# A nanobody against HIV-1 protease

The surface this nanobody covers on HIV-1 protease comprises the flap, which is a glycine-rich hairpin, and the active-site cleft beside it, where polar and acidic groups adjoin a hydrophobic wall. All structures and changes in binding described here come from computation, not experiment.

Target: PQITLWQRPIVTIKIGGQLREALLNTGADDTVLEDIDLPGRWKPKLIVGIGGFVKVRQYEQVPIEIAGHKVVGTVLIGPTPSNIIGRNLMTQLGATLNF

Starting binder: QVQLVESGGGPVEAGGSLRLSCAASGRAAGAYLYAWFRQAPGKEREFLSVLNWSSGKTSIADSVKGRFTMSRDPAKITVYLQMNGLKPEDTAVYYCAAKVLRGDDFSYFRVESLDWGQGTQVTVSS

Modelled complex:
């Protein structure tokens, strides 16, 4: 997909049968989403950002559709002020910056 | 090379104050965020505060809000943790951490992905 740089790149995602909006964020290592109930095993993880410190559930090999494109990767689920698609999934989309 | 060097720790009596410093050099100079954590013996590492380097804005953990404040000195590439009203339960090794690559206000990073200092011991006697 192509996204212009005039606005923050907010895309529709589908995960666990649920639709959400999320920001594509090249500054984020990981994908963090809130209020999604996923099946399967998870590991507790600790994350930090400008807004503070959060405990999350790390789910691996999660199928997720981002802007209509199906990928599989690691998703951190926990309270976050915004849903973020990080580089771990953007690389799976084949996202590139072209000049 | 990333280098964060904490200083200012030591023994202090209950009710006292200390100011910890974390000097950044190498890749850590000008990092996107800086954070303070502590770890008491036998306990997990505890988040204390985080500072956005460019704006100077901070977020402080509820457990120490009102007693601890975080600040920076851009000229020295140094962040500080001012600790007031110290209690014996504040006894711990205090760690500075940083994330060099820029994120936005919505970016979160796993604590294991941060660059860490070696820590400075704070011991609060009753």
């Amino acid at each position: 997909p192509q996204i212009t740089l005039w606005q923050r790149p907010i895309v529709t995602i589908k995960i666990g049968g649920q639709l959400r909006e999320a920001l594509l964020n090249t500054g984020a290592d990981d994908t963090v989403l809130e209020d999604i109930d996923l099946p399967g095993r998870w590991k507790p993880k600790l994350i930090v950002g400008i807004g503070g410190f959060v405990k999350v559930r790390q789910y691996e090999q999660v199928p997720i559709e981002i802007a209509g494109h199906k990928v599989v990767g690691t998703v951190l689920i926990g309270p976050t002020p915004s849903n973020i698609i990080g580089r771990n999934l953007m690389t799976q989309l084949g996202a590139t910056l072209n000049f | 090379q990333v280098q964060l060097v904490e200083s200012g720790g030591g023994p202090v009596e209950a009710g006292g104050s200390l100011r910890l410093s974390c000097a950044a050099s190498g890749r850590a100079a000008g990092a996107y965020l800086y954070a303070w954590f502590r770890q008491a013996p036998g306990k997990e590492r505890e988040f204390l505060s985080v500072l956005n380097w460019s704006s100077g804005k901070t977020s402080i953990a509820d457990s120490v809000k009102g007693r601890f404040t975080m600040s920076r000195d851009p000229a020295k590439i140094t962040v500080y943790l001012q600790m007031n009203g110290l209690k014996p339960e504040d006894t711990a090794v205090y760690y500075c951490a940083a994330k060099v690559l820029r994120g936005d206000d919505f970016s979160y990073f796993r604590v294991e992905s941060l660059d860490w200092g070696q820590g400075t011991q704070v011991t609060v006697s009753s």

Numbering is sequential along each chain, without an antibody scheme. The binder's CDR3 runs through the cleft and along the flap, while CDR1, CDR2 and the framework surround the flap tip at target I50. Each mutant is made from, and compared with, the best design so far, called the incumbent. All replacements are in the binder.

## D104E and F106S

In CDR3, D104 hydrogen-bonds to target N25, and F106 rests against target P81, S82 and I84. Together the replacements are expected to reduce affinity. No reliable pose emerges; a longer acid may overshoot its partner, or serine may leave the hydrophobic wall uncovered.

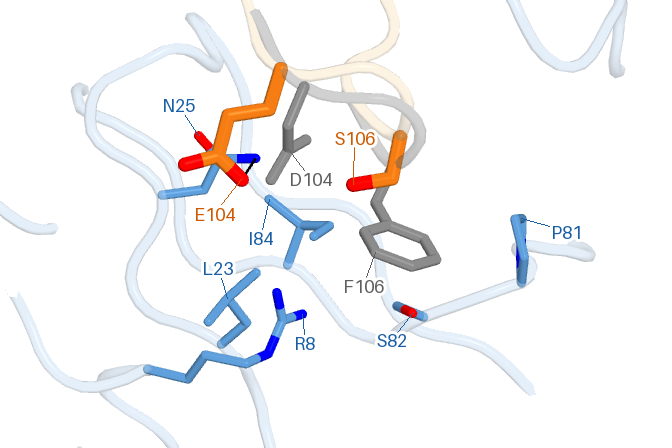
D104E and F106S near target N25, P81 and I84, with old side chains gray, new ones orange and target residues blue. Only one of the repeated predictions is pictured each time, with dashes for its possible hydrogen bonds; the text counts only contacts that most of the models share.

## K57R

K57, in CDR2, has no consistent contact with the target. Predicted binding is essentially unchanged, and the incumbent stays. Arginine keeps the charge and likewise finds no lasting partner.

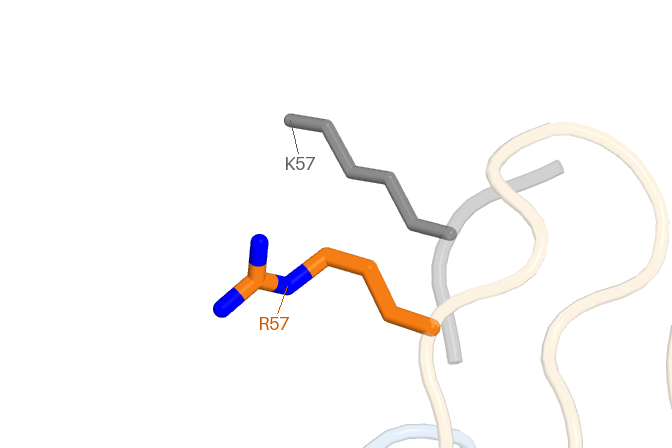
K57R, with no target residue close enough to be drawn.

## L33I and L114D

L33, in CDR1, meets target G49 and I50, while L114, in CDR3, touches target V48. The mutant is far less likely to bind, by the model, which cannot place it convincingly. A charge beside valine is a plausible cause, but isoleucine's different branching could also matter.

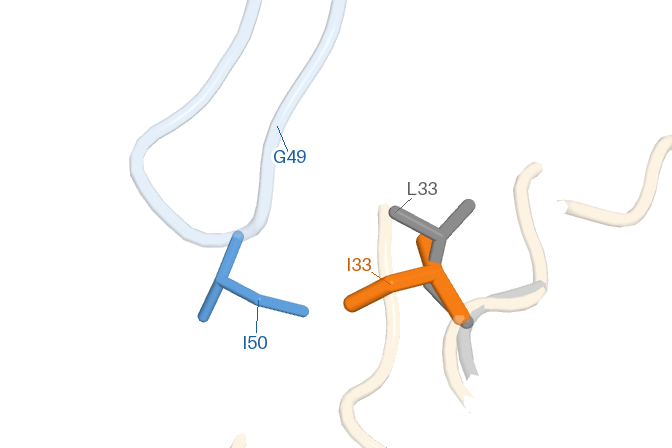
L33I, laid onto the earlier design's pose, beside target G49 and I50.

## Y32F, F109L and R110K

Y32, in CDR1, touches target I50. In CDR3, F109 lies against target D29 and pairs backbones with target V48; R110 forms a salt bridge with target D30 and a hydrogen bond with Q58, near the like-charged K45. The combination is computed to be strongly unfavorable. No dependable pose results, so conservative chemistry may not preserve the shapes needed here.

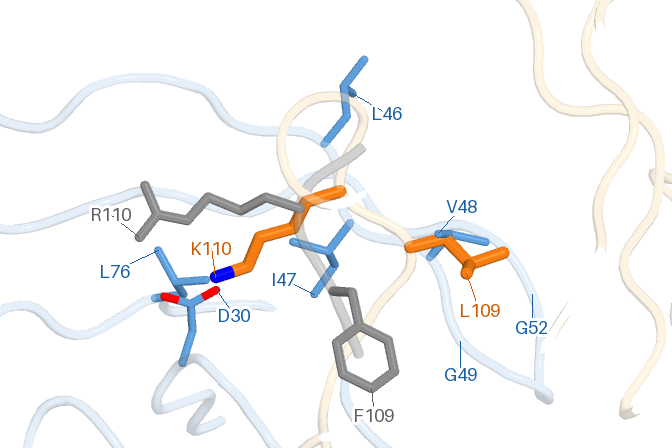
F109L and R110K, laid onto the earlier design's pose, near target D30, I47 and V48.

## S59N and F109Y

S59, in CDR2, only grazes target I50, G51 and G52, while F109 sits against target D29. This pair is expected to enhance affinity, and the mutant becomes the incumbent. N59 hydrogen-bonds to the backbone of target G51. Y109 keeps the old contacts and adds a hydrogen bond to the backbone of target G27. Both seem to exploit the accessible main chain at glycines, though their contributions cannot be separated.

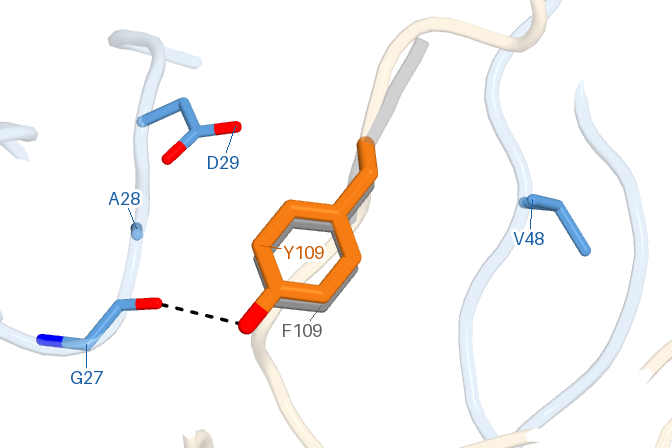
F109Y among target G27, A28, D29 and V48.

## S107Y and Y109F

S107, in CDR3, hydrogen-bonds to target N25, and Y109 to the backbone of target G27. The mutant underperforms badly in silico and lacks a credible pose. Phenylalanine at 109 was accommodated in the starting design, so suspicion falls mainly on the bulk added at 107.

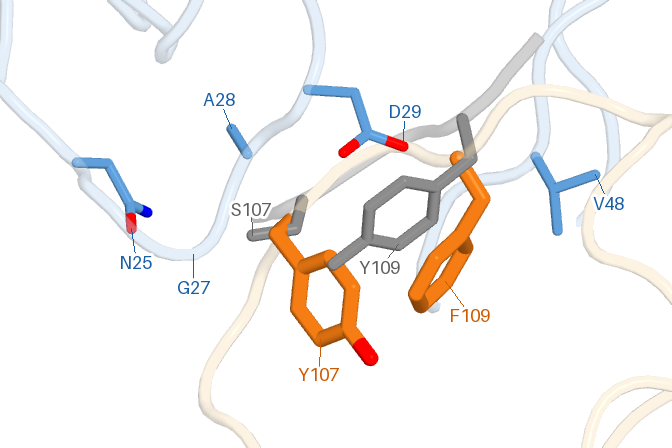
S107Y and Y109F near target N25, G27 and D29.

## L101A, Y108N and Y109R

Within CDR3, L101 has no regular partner, Y108 nestles among target I47, V48, G49, V54 and P81, and Y109 touches target G27, D29 and V48. These replacements are expected to hurt considerably. The complex is left uncertain, perhaps because losing neighboring aromatic rings outweighs any attraction between arginine and target D29.

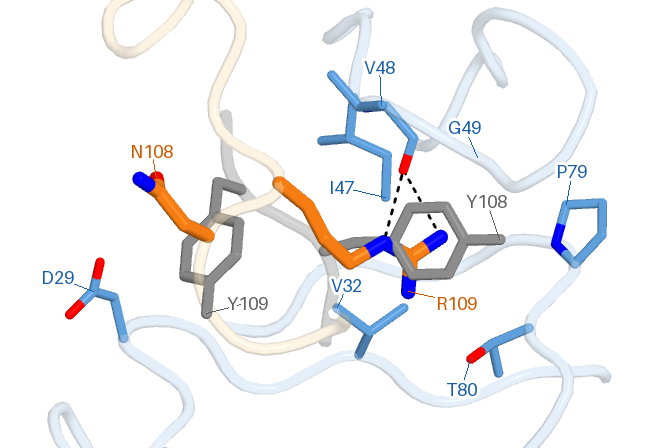
Y108N and Y109R near target D29, I47, V48 and G49.

## L33N, V50Y and R110K

L33 and CDR2's V50 both touch target I50, and R110 pairs with target D30. The model finds this mutant much less likely to bind and offers no trustworthy pose. Added polarity and bulk may spoil the fit around the flap tip, or lysine may be a poor substitute for arginine's broad guanidinium group.

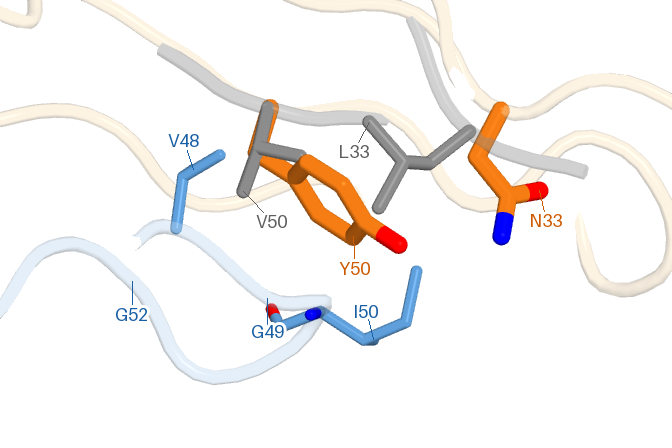
V50Y and L33N, laid onto the earlier design's pose, beside target V48, G49 and I50.

## G103R, Y108N and Y109S

G103, in CDR3, skims target G27; Y108 lies along the flap, and Y109 against target D29. A large reduction in affinity is expected. The binder finds no settled position. Both rings are again missing, although replacing glycine could also distort the loop.

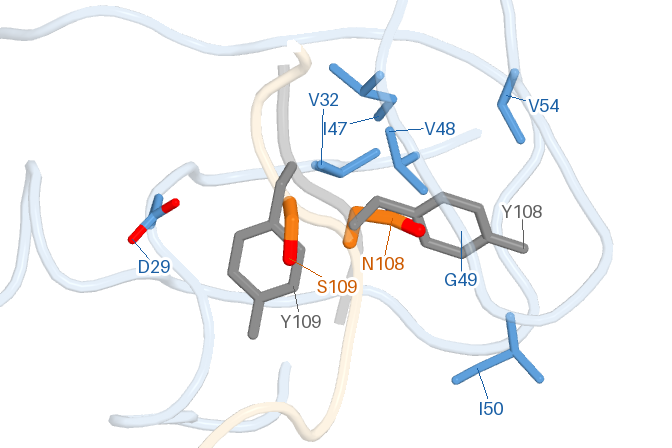
Y108N and Y109S near target D29, I47, V48 and V54.

## N52Q, N59S and S107Y

N52, in CDR2, touches target I50, N59 hydrogen-bonds to the backbone of target G51, and S107 to target N25. The result is computed to be highly unfavorable.

Q52 still meets target I50, and S59 bonds to that residue's backbone. Y107 reaches target A28, D30, V32 and I84 and hydrogen-bonds to the D30 backbone, but its predecessor's bond to N25 is gone. Binder F106 also loses target S82 and I84, and Y109 loses its bond to target G27. The new ring appears to gain contacts at its neighbors' expense.

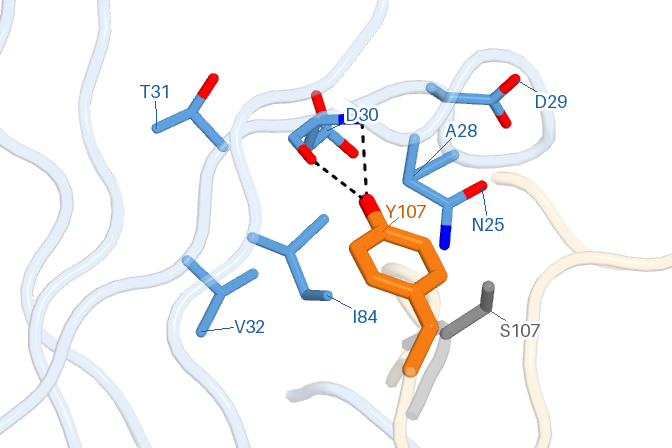
S107Y among target N25, A28, D30, V32 and I84.

## E112D

E112, in CDR3, forms a salt bridge with target K45. Shortening it is expected to help, and this mutant takes over as incumbent. D112 preserves the bridge, while binder Y108 gains contact with target G51, and V111 with target I47. The shorter acid may draw the loop closer to the flap.

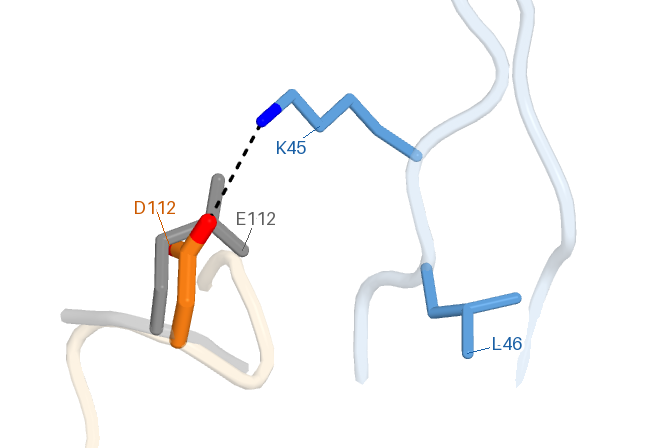
E112D beside target K45 and L46.

## S107Y

S107 now lies against target A28 as well as bonding to N25. Tyrosine alone is expected to reduce affinity sharply. No convincing complex forms, which supports the inference that this position needs a small side chain and that S107Y contributed to the earlier losses.

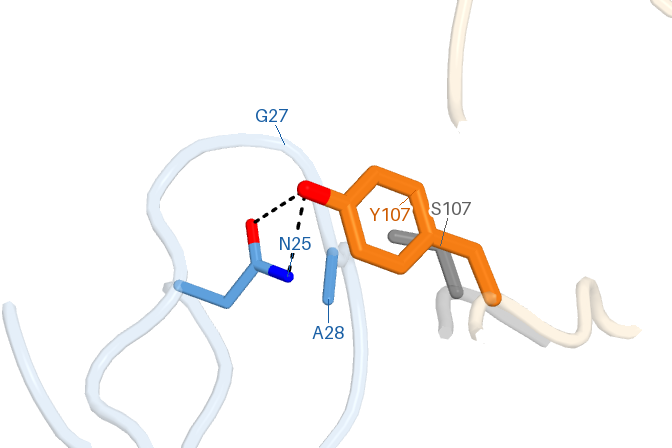
S107Y near target N25, G27 and A28.

## N59Q and Y108N

N59 bonds to the backbone of target G51, and Y108 spans the flap and target P81. In silico, the mutant falls far below the incumbent, with its placement unresolved. Asparagine probably cannot supply tyrosine's broad nonpolar face, but Y108N is never tested alone, and the longer amide at 59 may share responsibility.

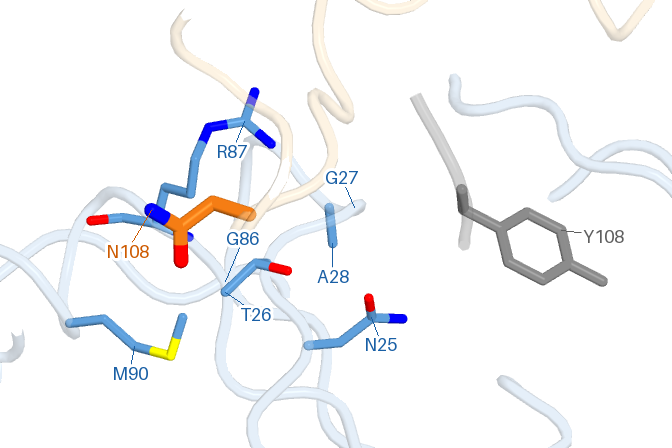
Y108N, laid onto the earlier design's pose, near target N25, G27, A28 and R87.

## V111D

V111, in CDR3, pairs backbones with target L46 and touches target L46, I47 and V48. This single replacement is expected to hurt severely. No firm pose is found. Aspartate probably sheds water at a high cost against these nonpolar residues, and it is less suited than valine to strand pairing.

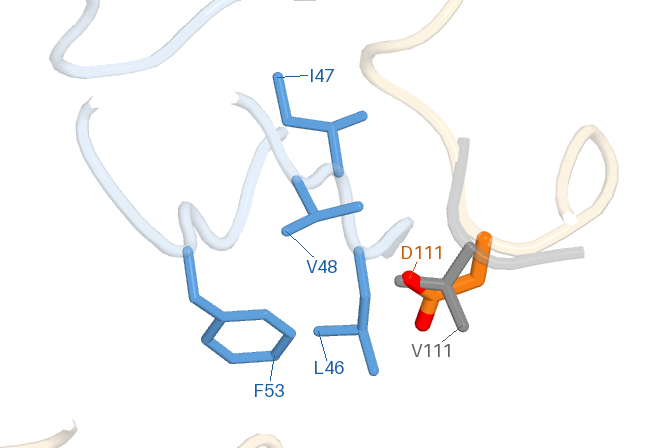
V111D, laid onto the earlier design's pose, beside target L46, I47, V48 and F53.

## K57R, R102Q and F106L

K57 has no stable partner, CDR3's R102 brushes target G27, and F106 now leans on target R8. The mutant outperforms the incumbent in silico and replaces it. R57 reaches target I50, Q102 still brushes G27, and L106 lightly touches target R8, L23, N25, S82 and I84. Binder V111 gains target F53. Better contact with the flap may contribute, but K57R alone was neutral earlier, and no one replacement can be credited.

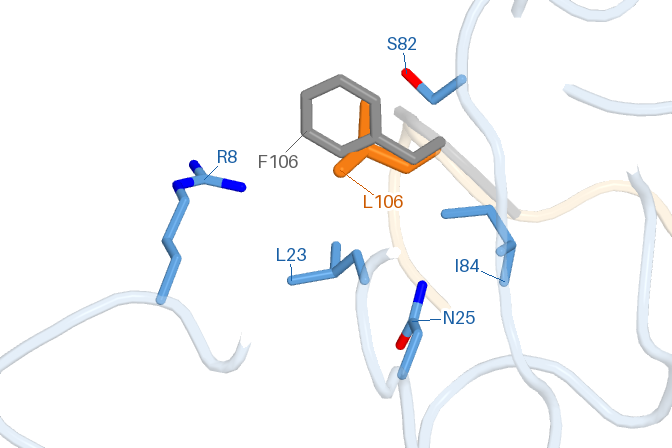
F106L among target R8, L23, N25, S82 and I84.

## L106P

L106 makes light contacts across the cleft, including target L23 and I84. Proline is computed to be unfavorable. It retains only a faint contact with target N25, and binder D104 loses its hydrogen bond there, suggesting that the rigid ring reshapes the loop.

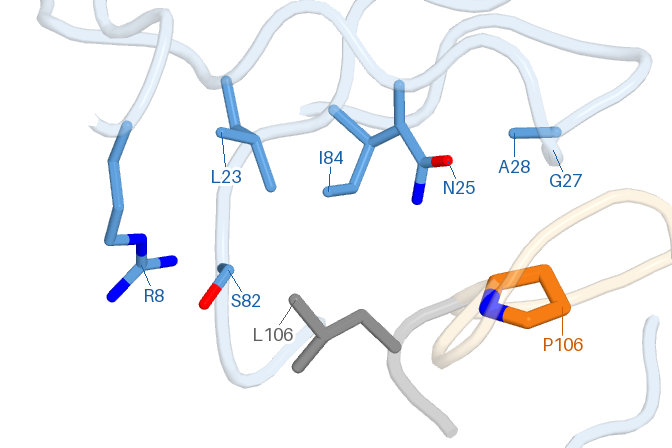
L106P near target R8, L23, N25 and I84.

## Y32F

Y32 rests against target I50. Removing its hydroxyl makes little difference to predicted affinity, and the incumbent is retained. F32 has no persistent target contact, and binder V111 loses target F53, so these contacts appear to matter little.

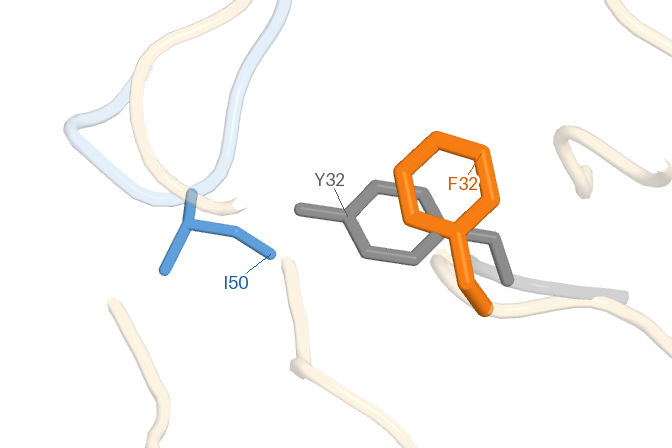
Y32F near target I50.

## The final design

The best design carries K57R, S59N, R102Q, F106L, F109Y and E112D. It is far more likely to bind than the starting design, by the model, although confidence in its interface is only moderate.

Final binder: QVQLVESGGGPVEAGGSLRLSCAASGRAAGAYLYAWFRQAPGKEREFLSVLNWSSGRTNIADSVKGRFTMSRDPAKITVYLQMNGLKPEDTAVYYCAAKVLQGDDLSYYRVDSLDWGQGTQVTVSS

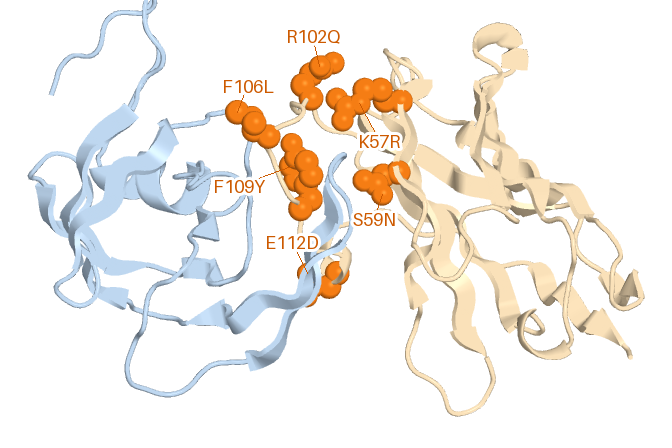
The final complex, with the target pale blue, the binder pale orange and side chains that differ from the start as orange spheres.

## What this target wants

The predictions favor a CDR3 that pairs its backbone with target L46 and V48 while occupying the cleft. The clearest preferences, from single replacements, are small, polar S107 beside target N25, nonpolar V111 against the flap, and the short acid D112 opposite target K45.

Combined replacements suggest keeping Y108 against the flap, Y109 within hydrogen-bonding reach of target G27, R110 opposite target D30, D104 beside target N25, and a hydrophobic side chain such as leucine at 106. Around the flap tip, the favored design offers nonpolar L33 and V50, with N59 bonding to the target's backbone.

The models argue against tyrosine at binder position 107, aspartate at 111 and proline at 106, and, less directly, against replacing the rings at 108 and 109 with polar, nonaromatic side chains.